# Reading a Minibinder Interface on an Archaeal Alba Protein, One Variant at a Time

The target is the DNA/RNA-binding protein Alba from a Thermoplasmata archaeon, a member of a family of small proteins that coat nucleic acids in archaea. The binder is an 83-residue minibinder. All the structures and binding effects described here were computed; nothing was measured in a lab.

Target sequence: MTPRGGDDRPEIAYRETPTGHPIVFIGQKPTMTYVFQLVAQLHSGAGAVIVKARGNAIGKAVDVVEVVRRRLLQGQVTIGPISIDTERLTNRDGRDANVSSITISVARTASEPAPPAPPK

Starting binder sequence: FHFLDKLSINQNMDLLEETIRKALRSPSFGKYLKDFHEVYGEVVEAMEAAEEGGEEEEIDKPFKLSPANRTRLRALIERILNQ

Here is the predicted structure of the unmutated complex.
Amino acid sequence: MTPRGGDDRPEIAYRETPTGHPIVFIGQKPTMTYVFQLVAQLHSGAGAVIVKARGNAIGKAVDVVEVVRRRLLQGQVTIGPISIDTERLTNRDGRDANVSSITISVARTASEPAPPAPPK
Amino acid sequence: FHFLDKLSINQNMDLLEETIRKALRSPSFGKYLKDFHEVYGEVVEAMEAAEEGGEEEEIDKPFKLSPANRTRLRALIERILNQ
């Protein structure tokens, strides 16, 4: 296990959930950094990826998921489930804070698209 | 590849997204990830600079990637769109 210290999540956050799906934590990097992390995970064979964000990163998480769904993997992913919560986090100063969070499951559509079956 | 010098910021973005979509159909996508990120970052920075300056004409004018990112984009196109 490699600790992921620092100001941003790693290029790819490969922490397993209880469900075994990789997690992409949205931090302070540009939106497209996380878009590439998400598509890389989905491309590598993950059946689903969990996108997580807290506080002011929540909007970016929605943007990330929507870019992947609408632009890069059109028709190949579905959104859900989505949950929101309050998490208690310990700051670098050692103090606790309550922070809003979102968890978005992004799943590969399982279909082998039937058509086009080229008759030839 | 000289047509790359004629593309606007938006056309560079569209080309990048098409190239990414095609790469995602291939098991090789992961090896292109850094190059996509580098090229995409330059295009986004240019778009943001044009928007902040109120220069919508700059978004429509030809936009020139840095030499390093032009090389990256050409290689991406050759490896991905020509397959």

The starting design lays two of its helices on the target. From helix 2, Glu17 forms a salt bridge with target Arg71, Ile20 packs against target Phe36 and Leu72, and Arg21 hydrogen-bonds to the backbone of target Arg71. Leu24 reaches target Val39, His43, Leu72 and Leu73. In the loop that follows, the backbone of Ser26 hydrogen-bonds to target His43.

Helix 3 supplies the rest. Phe29 packs on target Val39, Ala40 and His43, while Leu33, Phe36, His37 and Tyr40 gather around target Phe36. His37 also hydrogen-bonds to target Thr33, and Tyr40 touches target Met32. The surface they meet is mostly greasy, with a positive charge at one edge.

Each variant below is compared with the parent, meaning the best design so far. A variant predicted to be better becomes the new parent; otherwise the parent stays.

## 1. Ile20Leu/Leu33Ile

Problem: Which direction does the predicted affinity for the target move with Ile20Leu on helix 2 and Leu33Ile on helix 3?

Solution: Downward. In the parent, Ile20 packs on target Phe36 and Leu72, and Leu33 packs on target Phe36. The variant's own placement is too uncertain to read new contacts from. Leucine and isoleucine are equally greasy and equal in size, so the likely issue is side-chain shape, though the pair can't say at which position.

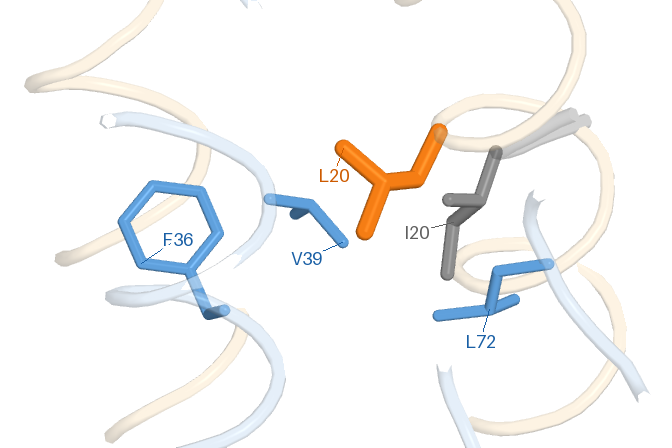
Ile20Leu near target Phe36, Val39 and Leu72, with the old side chain gray, the new one orange and the target's residues blue. The close-ups each come from a single predicted structure, whose polar contacts are dashed; the text follows the consensus of the predictions, so the two can differ.

## 2. Glu17Phe/Arg21Met

Problem: Does the Glu17Phe/Arg21Met variant, with both edits on helix 2, weaken or strengthen the modelled association of the binder with the target?

Solution: It weakens it. Glu17 pairs its negative charge with target Arg71, and Arg21 hydrogen-bonds to that residue's backbone; both also rest on target Leu72. The replacements are uncharged and can form neither the salt bridge nor the side-chain hydrogen bond, which probably costs binding. The model doesn't settle on a position for the variant, so what replaces those contacts is unknown.

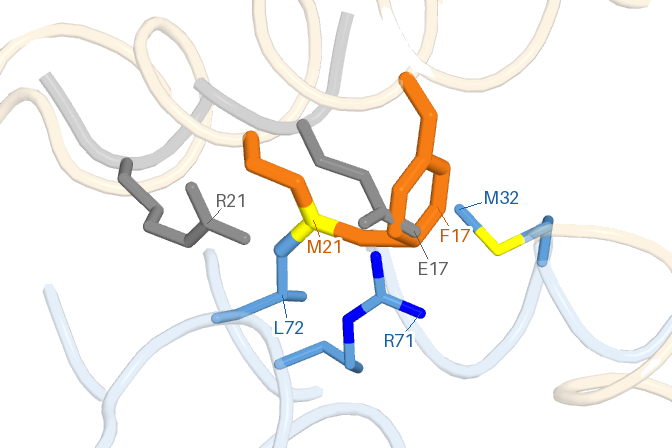
Glu17Phe and Arg21Met beside target Met32, Arg71 and Leu72.

## 3. Arg21Trp/Phe36Tyr

Problem: By prediction, does the Arg21Trp/Phe36Tyr variant, edited on helices 2 and 3, still hold onto the target as well as before?

Solution: No, it is expected to hold on less well. Arg21 again gives up its hydrogen bond to the backbone of target Arg71. The binder's Phe36 packs on the target's own Phe36, and tyrosine brings a polar hydroxyl to that greasy contact. Either change could plausibly hurt, and without a dependable pose for the variant, they can't be separated.

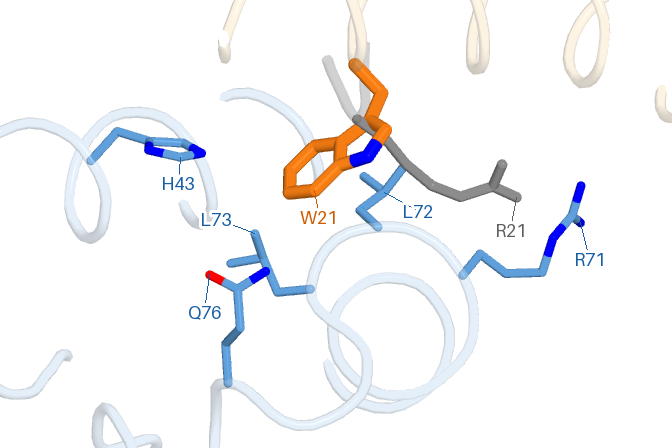
Arg21Trp among target His43, Arg71, Leu72, Leu73 and Gln76.

## 4. Asp14Glu/Leu24Tyr

Problem: Should I expect Asp14Glu/Leu24Tyr, both on helix 2, to boost binding?

Solution: Yes, a boost is predicted, and both edits pass into the new parent. Residue 14 has no steady target contact before or after. Leu24 packs on target Val39, His43, Leu72 and Leu73. Tyr24 keeps all of these but Leu72, adds Gln76 and Arg108, and hydrogen-bonds to the backbone of target His43, while its own backbone also bonds to His43.

The binder shifts as well. His37 gains target Met32 and Tyr40 gains Leu72, while Glu17 loses Leu72 and Leu33 trades Phe36 for Ala40. Tyrosine's mix of aromatic ring and hydroxyl probably suits this mixed patch, though the shift and the paired edit blur the credit.

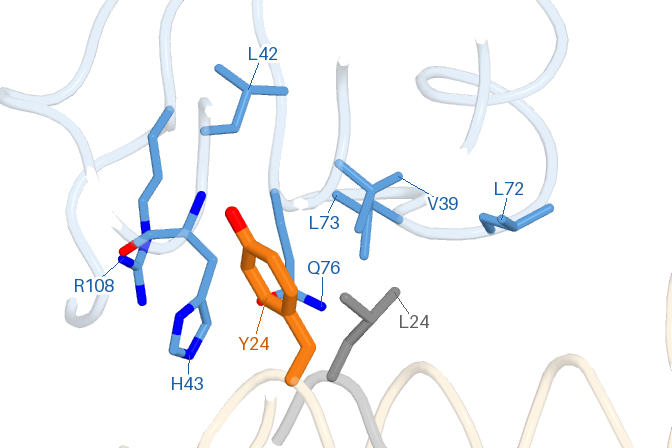
Leu24Tyr with target Val39, Leu42, His43, Leu72, Leu73, Gln76 and Arg108.

## 5. Glu18Tyr/Pro27Ser

Problem: Does Glu18Tyr/Pro27Ser, one edit on helix 2 and one at the start of helix 3, reduce the binder's predicted affinity for the target?

Solution: No, it leaves it about as is, and the parent stays. Glu18 has no steady partner, whereas Tyr18 packs on target Pro116 and Pro119. Residue 27 only grazes target His43, as proline or as serine. The new proline contacts bring no visible gain in the prediction, and the contacts don't say why.

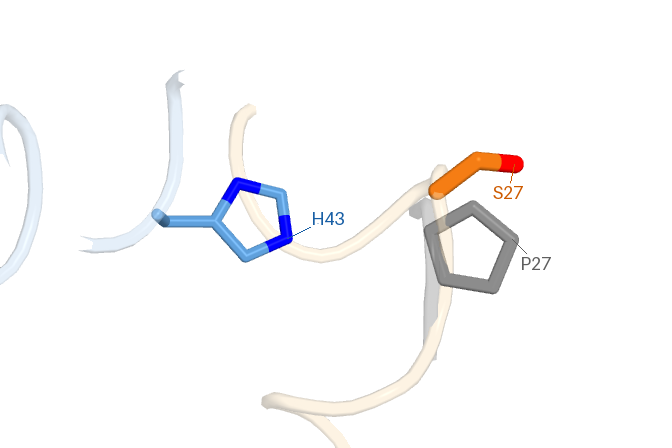
Pro27Ser near target His43.

## 6. Ser26Asn/Leu33Phe

Problem: Which direction does the computed affinity for the target move with Ser26Asn in the loop and Leu33Phe on helix 3?

Solution: Downward, and by a lot. Asn26 keeps the backbone hydrogen bond to target His43. Phe33 keeps Leu33's packing on target Ala40 and adds target Phe36. On paper nothing is lost, so the contacts don't explain the drop.

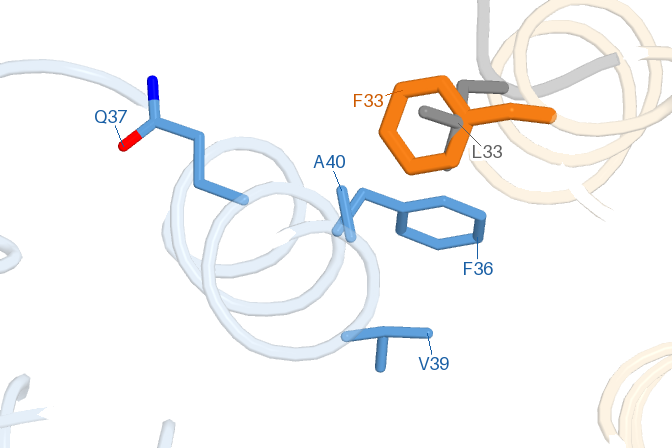
Leu33Phe facing target Phe36, Gln37, Val39 and Ala40.

## 7. Phe29Ser/Phe36Ala

Problem: Does the Phe29Ser/Phe36Ala variant, with both edits on helix 3, weaken or strengthen the predicted association of the binder with the target?

Solution: It weakens it greatly. In the parent, Phe29 packs on target Val39 and His43, and the binder's Phe36 packs on the target's Phe36. Serine and alanine are far smaller and have no ring, so losing greasy bulk at two places probably explains much of the fall. The variant has no pose clear enough to show what remains.

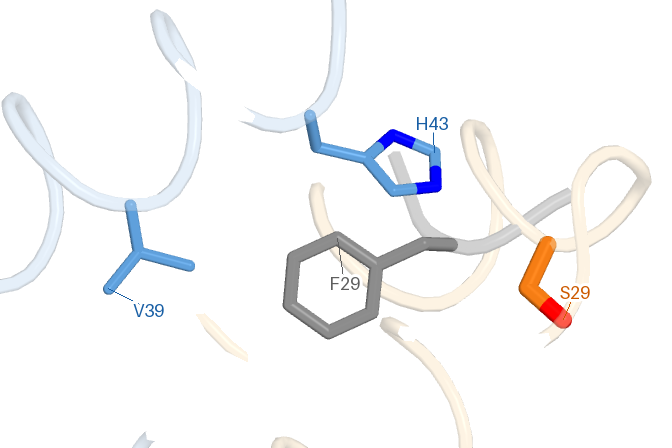
Phe29Ser at target Val39 and His43.

## 8. Pro27Tyr/Leu33Met

Problem: Is the Pro27Tyr/Leu33Met variant, edited twice on helix 3, predicted to hold onto the target as well as before?

Solution: No, it is predicted to hold on less well. Pro27 has only a faint contact with target His43, while Tyr27 packs on target Pro119. Met33 keeps target Ala40 and adds Phe36. Both positions gain packing, yet the prediction falls, and the contacts give no reason.

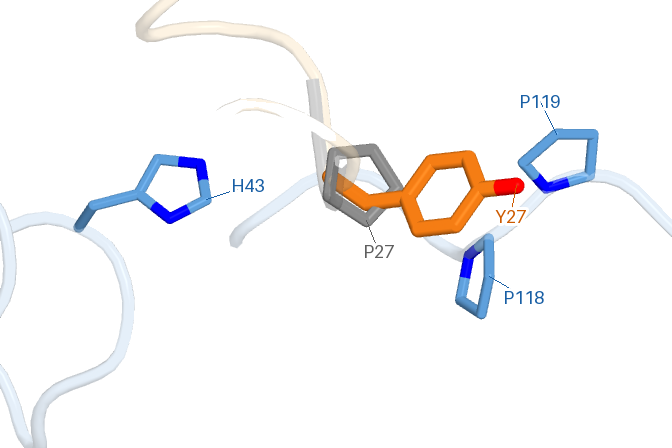
Pro27Tyr with target His43, Pro118 and Pro119.

## 9. Tyr24Gly/Phe29Tyr

Problem: Should I expect Tyr24Gly on helix 2 and Phe29Tyr on helix 3 to boost binding?

Solution: No, expect a steep decline. Tyr24 packs on target Val39, His43, Leu73, Gln76 and Arg108 and hydrogen-bonds to the backbone of His43. Glycine has no side chain to do any of that, which is the likeliest source of the loss. Phe29, which packs on target Val39 and His43, becomes a more polar tyrosine, and its share is unknown. The variant can't be placed reliably.

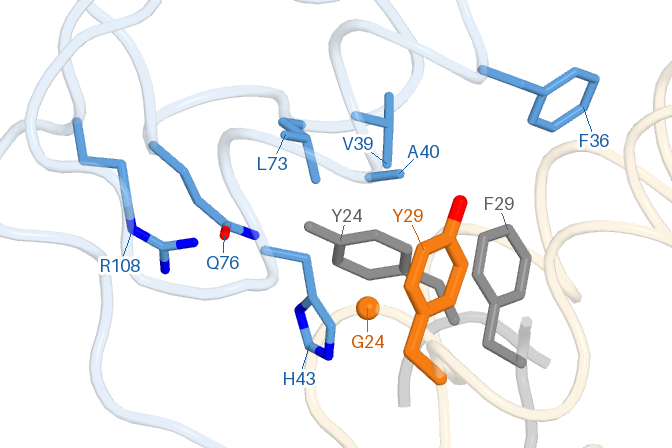
Tyr24Gly and Phe29Tyr around target Phe36, Val39, Ala40, His43, Leu73, Gln76 and Arg108.

## 10. Glu17Thr/His37Asn

Problem: Does Glu17Thr/His37Asn, on helices 2 and 3, reduce the binder's modelled affinity for the target?

Solution: Yes, it reduces it sharply. Glu17 packs on target Arg71 and forms a salt bridge with it; threonine carries no charge to do so. His37 packs on target Met32, Thr33 and Phe36, and asparagine is smaller and lacks the ring. Both losses may matter, but the edits came together and the variant's contacts can't be trusted.

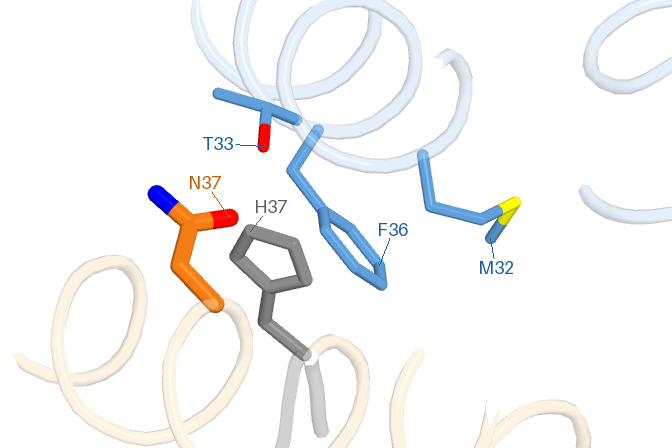
His37Asn beside target Met32, Thr33 and Phe36.

## 11. Tyr24Gly/His37Gln

Problem: Which direction does the predicted affinity for the target move with Tyr24Gly on helix 2 and His37Gln on helix 3?

Solution: Downward, again by a wide margin. Glycine once more removes the side chain that packs around target His43 and bonds to its backbone. Glutamine replaces the histidine ring that lies on target Met32, Thr33 and Phe36. The missing tyrosine is probably a large part of the loss, but no firm structure of the variant is available to confirm it.

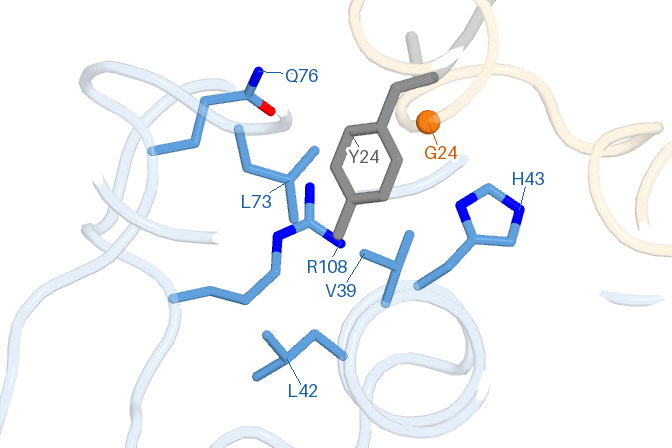
Tyr24Gly near target Val39, Leu42, His43, Leu73, Gln76 and Arg108.

## 12. Ile20Leu/Leu33Gly

Problem: Does the Ile20Leu/Leu33Gly variant, edited on helices 2 and 3, weaken or strengthen the computed association of the binder with the target?

Solution: It weakens it severely. Ile20 packs on target Phe36 and Leu72, and Leu33 on target Ala40. Ile20Leu keeps the greasy character, while Leu33Gly deletes a greasy side chain altogether, so the glycine is the likelier culprit. That stays a guess, since the variant's pose is unresolved.

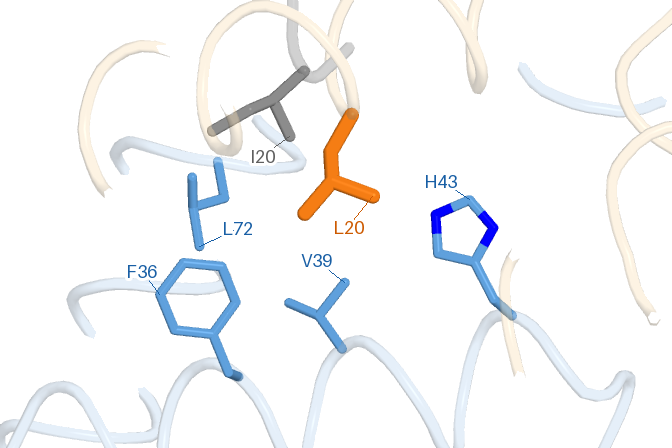
Ile20Leu with target Phe36, Val39, His43 and Leu72.

## 13. Gly30Met/Gly41Thr

Problem: Is the Gly30Met/Gly41Thr variant, with both edits on helix 3, predicted to still hold onto the target as well as before?

Solution: Yes, and even better, so both edits join the parent. Neither glycine has a steady target contact. Met30 packs on target Ala40 and His43, while Thr41 makes only a light touch on Met32. Elsewhere, Tyr24 gains a hydrogen bond to the backbone of target Leu42, and Leu33 regains target Phe36. Greasy bulk at position 30 probably helps by covering surface that glycine leaves bare, though Gly41Thr may contribute.

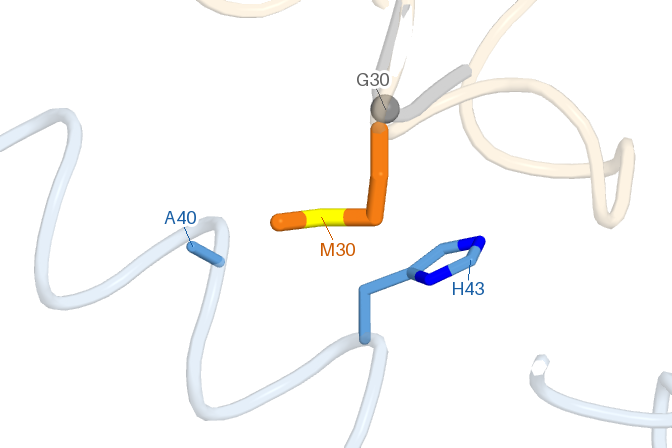
Gly30Met against target Ala40 and His43.

## 14. Ile20Asp/Tyr24His

Problem: Should I expect Ile20Asp/Tyr24His, both on helix 2, to boost binding?

Solution: No, expect a large decline. Ile20 sits on target Phe36 and Leu72, where aspartate would bring a negative charge to a greasy contact, a likely penalty. Tyr24 packs on target Val39, His43 and Leu73 and hydrogen-bonds to the backbones of Leu42 and His43; how much of this histidine keeps is unclear, as the model gives the variant no dependable position.

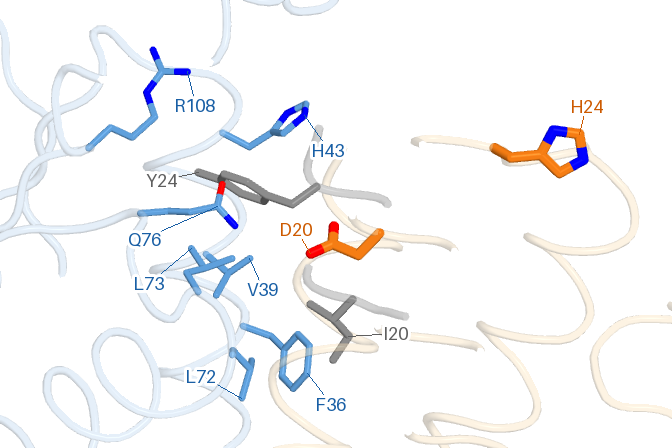
Tyr24His and Ile20Asp, laid onto the earlier design's pose, near target Phe36, Val39, His43, Leu72, Leu73, Gln76 and Arg108.

## 15. Met13Tyr/His37Tyr

Problem: Does Met13Tyr/His37Tyr, on helices 2 and 3, reduce the binder's predicted affinity for the target?

Solution: Yes, it reduces it strongly. Met13 only brushes target Arg71, and Tyr13 packs on it. Tyr37 keeps His37's packing on target Met32, Thr33 and Phe36 and gains a hydrogen bond to Thr33. The visible contacts improve while the prediction collapses, so they don't account for it.

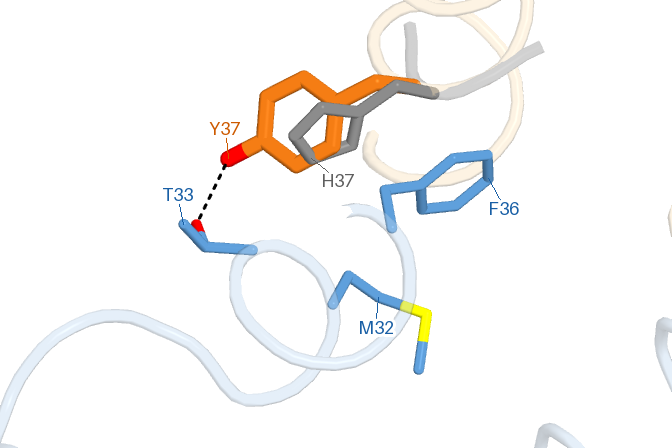
His37Tyr at target Met32, Thr33 and Phe36.

## 16. Pro27Glu/Met30Leu

Problem: Which direction does the modelled affinity for the target move with Pro27Glu/Met30Leu, both on helix 3?

Solution: Nowhere; it stays about put, and the parent is kept. Glu27 touches target His43 as lightly as Pro27 does. Leu30 holds target Ala40 but loses Met30's packing on His43, and Tyr24 loses its hydrogen bond to the backbone of Leu42. Leucine is also greasy, which may be why the prediction barely changes.

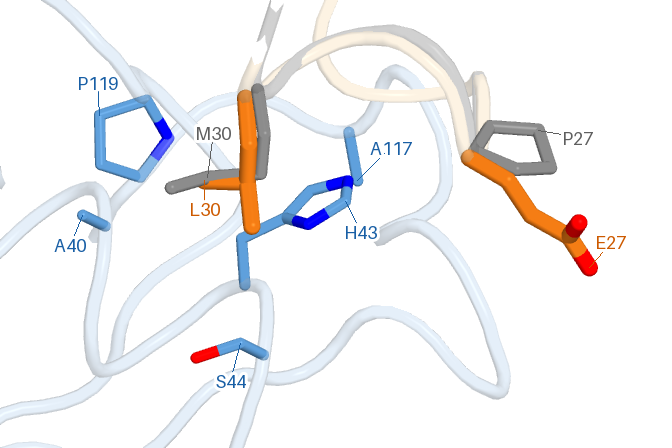
Met30Leu and Pro27Glu near target Ala40, His43, Ser44, Ala117 and Pro119.

## 17. Met13Ile/Glu17Leu

Problem: Does the Met13Ile/Glu17Leu variant, with both edits on helix 2, weaken or strengthen the predicted association of the binder with the target?

Solution: It weakens it by a large margin. Ile13 grazes target Arg71 much as Met13 does. Leu17 packs on Arg71 and Leu72 but can't keep Glu17's salt bridge. Glu14 picks up a salt bridge to Arg71, and Tyr24 a hydrogen bond to Arg108. Against that, Tyr24 loses the Leu42 backbone, His37 loses Met32 and Tyr40 loses Leu72. Removing the charge at position 17 probably hurts, even with Glu14 stepping in.

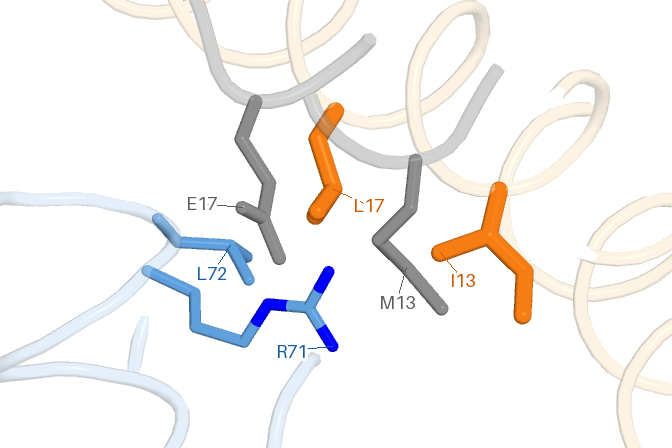
Glu17Leu and Met13Ile beside target Arg71 and Leu72.

## 18. Arg25Leu/Gly53Ala

Problem: Is the Arg25Leu/Gly53Ala variant, edited on helices 2 and 3, expected to hold onto the target as well as before?

Solution: Yes, and even better by prediction, so both edits enter the parent. This comes despite a loss: Arg25 forms a salt bridge with target Glu112, while Leu25 only skims Gln76. Tyr24 also gives up its hydrogen bond to the backbone of Leu42. Residue 53 has no steady target contact either way. The contacts don't explain the gain.

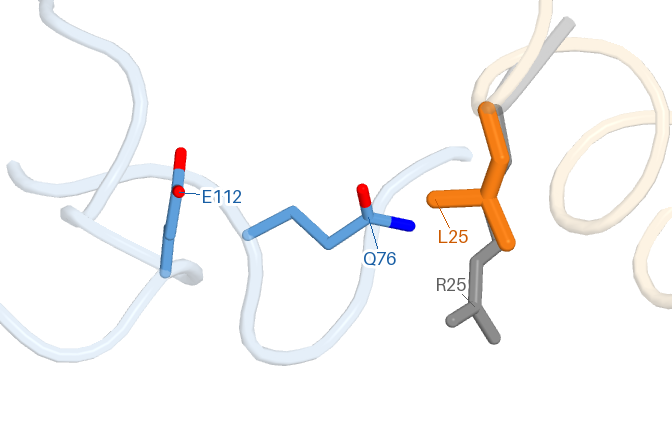
Arg25Leu near target Gln76 and Glu112.

## 19. Glu18Tyr/Ile20Val

Problem: Should I expect Glu18Tyr/Ile20Val, both on helix 2, to boost binding?

Solution: No, expect a decline. Tyr18 finds no steady target contact here, just like Glu18. Val20 still packs on target Leu72 but no longer on Phe36. Valine is smaller than isoleucine, so lost greasy contact is a plausible reason.

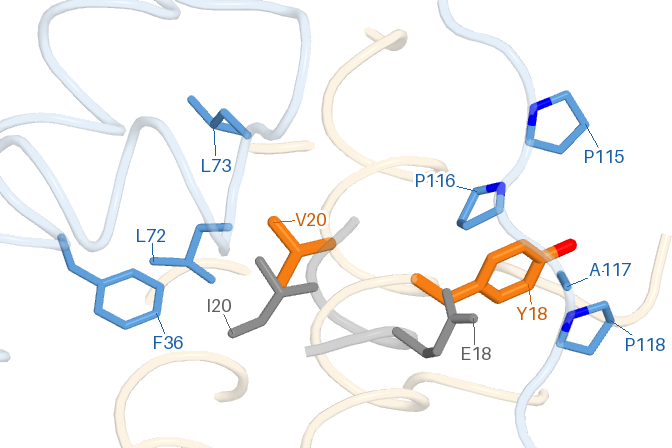
Ile20Val and Glu18Tyr among target Phe36, Leu72, Leu73, Pro115, Pro116, Ala117 and Pro118.

## The final design

The best design is therefore the parent that came out of Arg25Leu/Gly53Ala. It carries Asp14Glu, Leu24Tyr, Arg25Leu, Gly30Met, Gly41Thr and Gly53Ala, and is predicted to bind far better than the starting design.

Final binder sequence: FHFLDKLSINQNMELLEETIRKAYLSPSFMKYLKDFHEVYTEVVEAMEAAEEAGEEEEIDKPFKLSPANRTRLRALIERILNQ

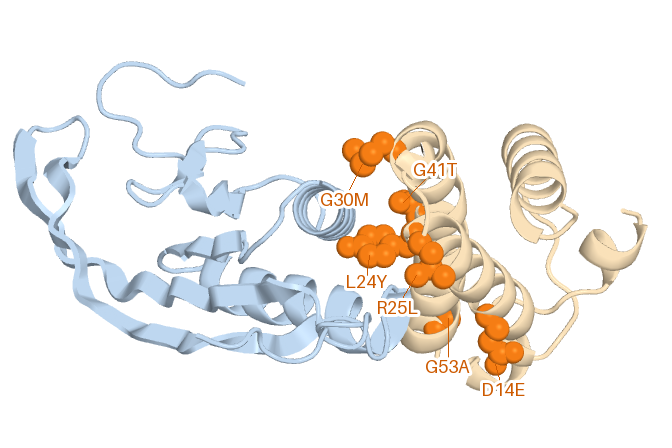
The whole final complex, with the target in pale blue, the binder in pale orange and the side chains that differ from the start as orange spheres.

## What this target wants from a binder

The predictions favor a greasy, well-fitted core around target Phe36, Val39, Ala40, His43 and Leu72. Binder positions 20, 29, 33 and 36 supply it with isoleucine, phenylalanine, leucine and phenylalanine. Every replacement tried at these four lowered the prediction, even similar ones, but always alongside another edit. Small or charged side chains look like the poorest choices here, and extra packing at position 33 is no guarantee of a gain.

Position 24 favors tyrosine, which combines packing near target His43 with a hydrogen bond to its backbone; variants with glycine or histidine there fell far. Position 30 favors a greasy side chain, with methionine and leucine looking about equal.

At the charged edge, keep glutamate at 17, facing target Arg71, and arginine at 21, bonding to that residue's backbone. All the uncharged substitutes tried there came in losing pairs. Histidine at 37 also looks worth keeping, since asparagine, glutamine and tyrosine all appeared in variants that dropped sharply.

Charge isn't always worth preserving: the variant that gave up the salt bridge from position 25 is still predicted to improve. Nor does reaching for the target's late prolines from positions 18 or 27 show any benefit. A longer contact list, on this target, is a weak guide by itself.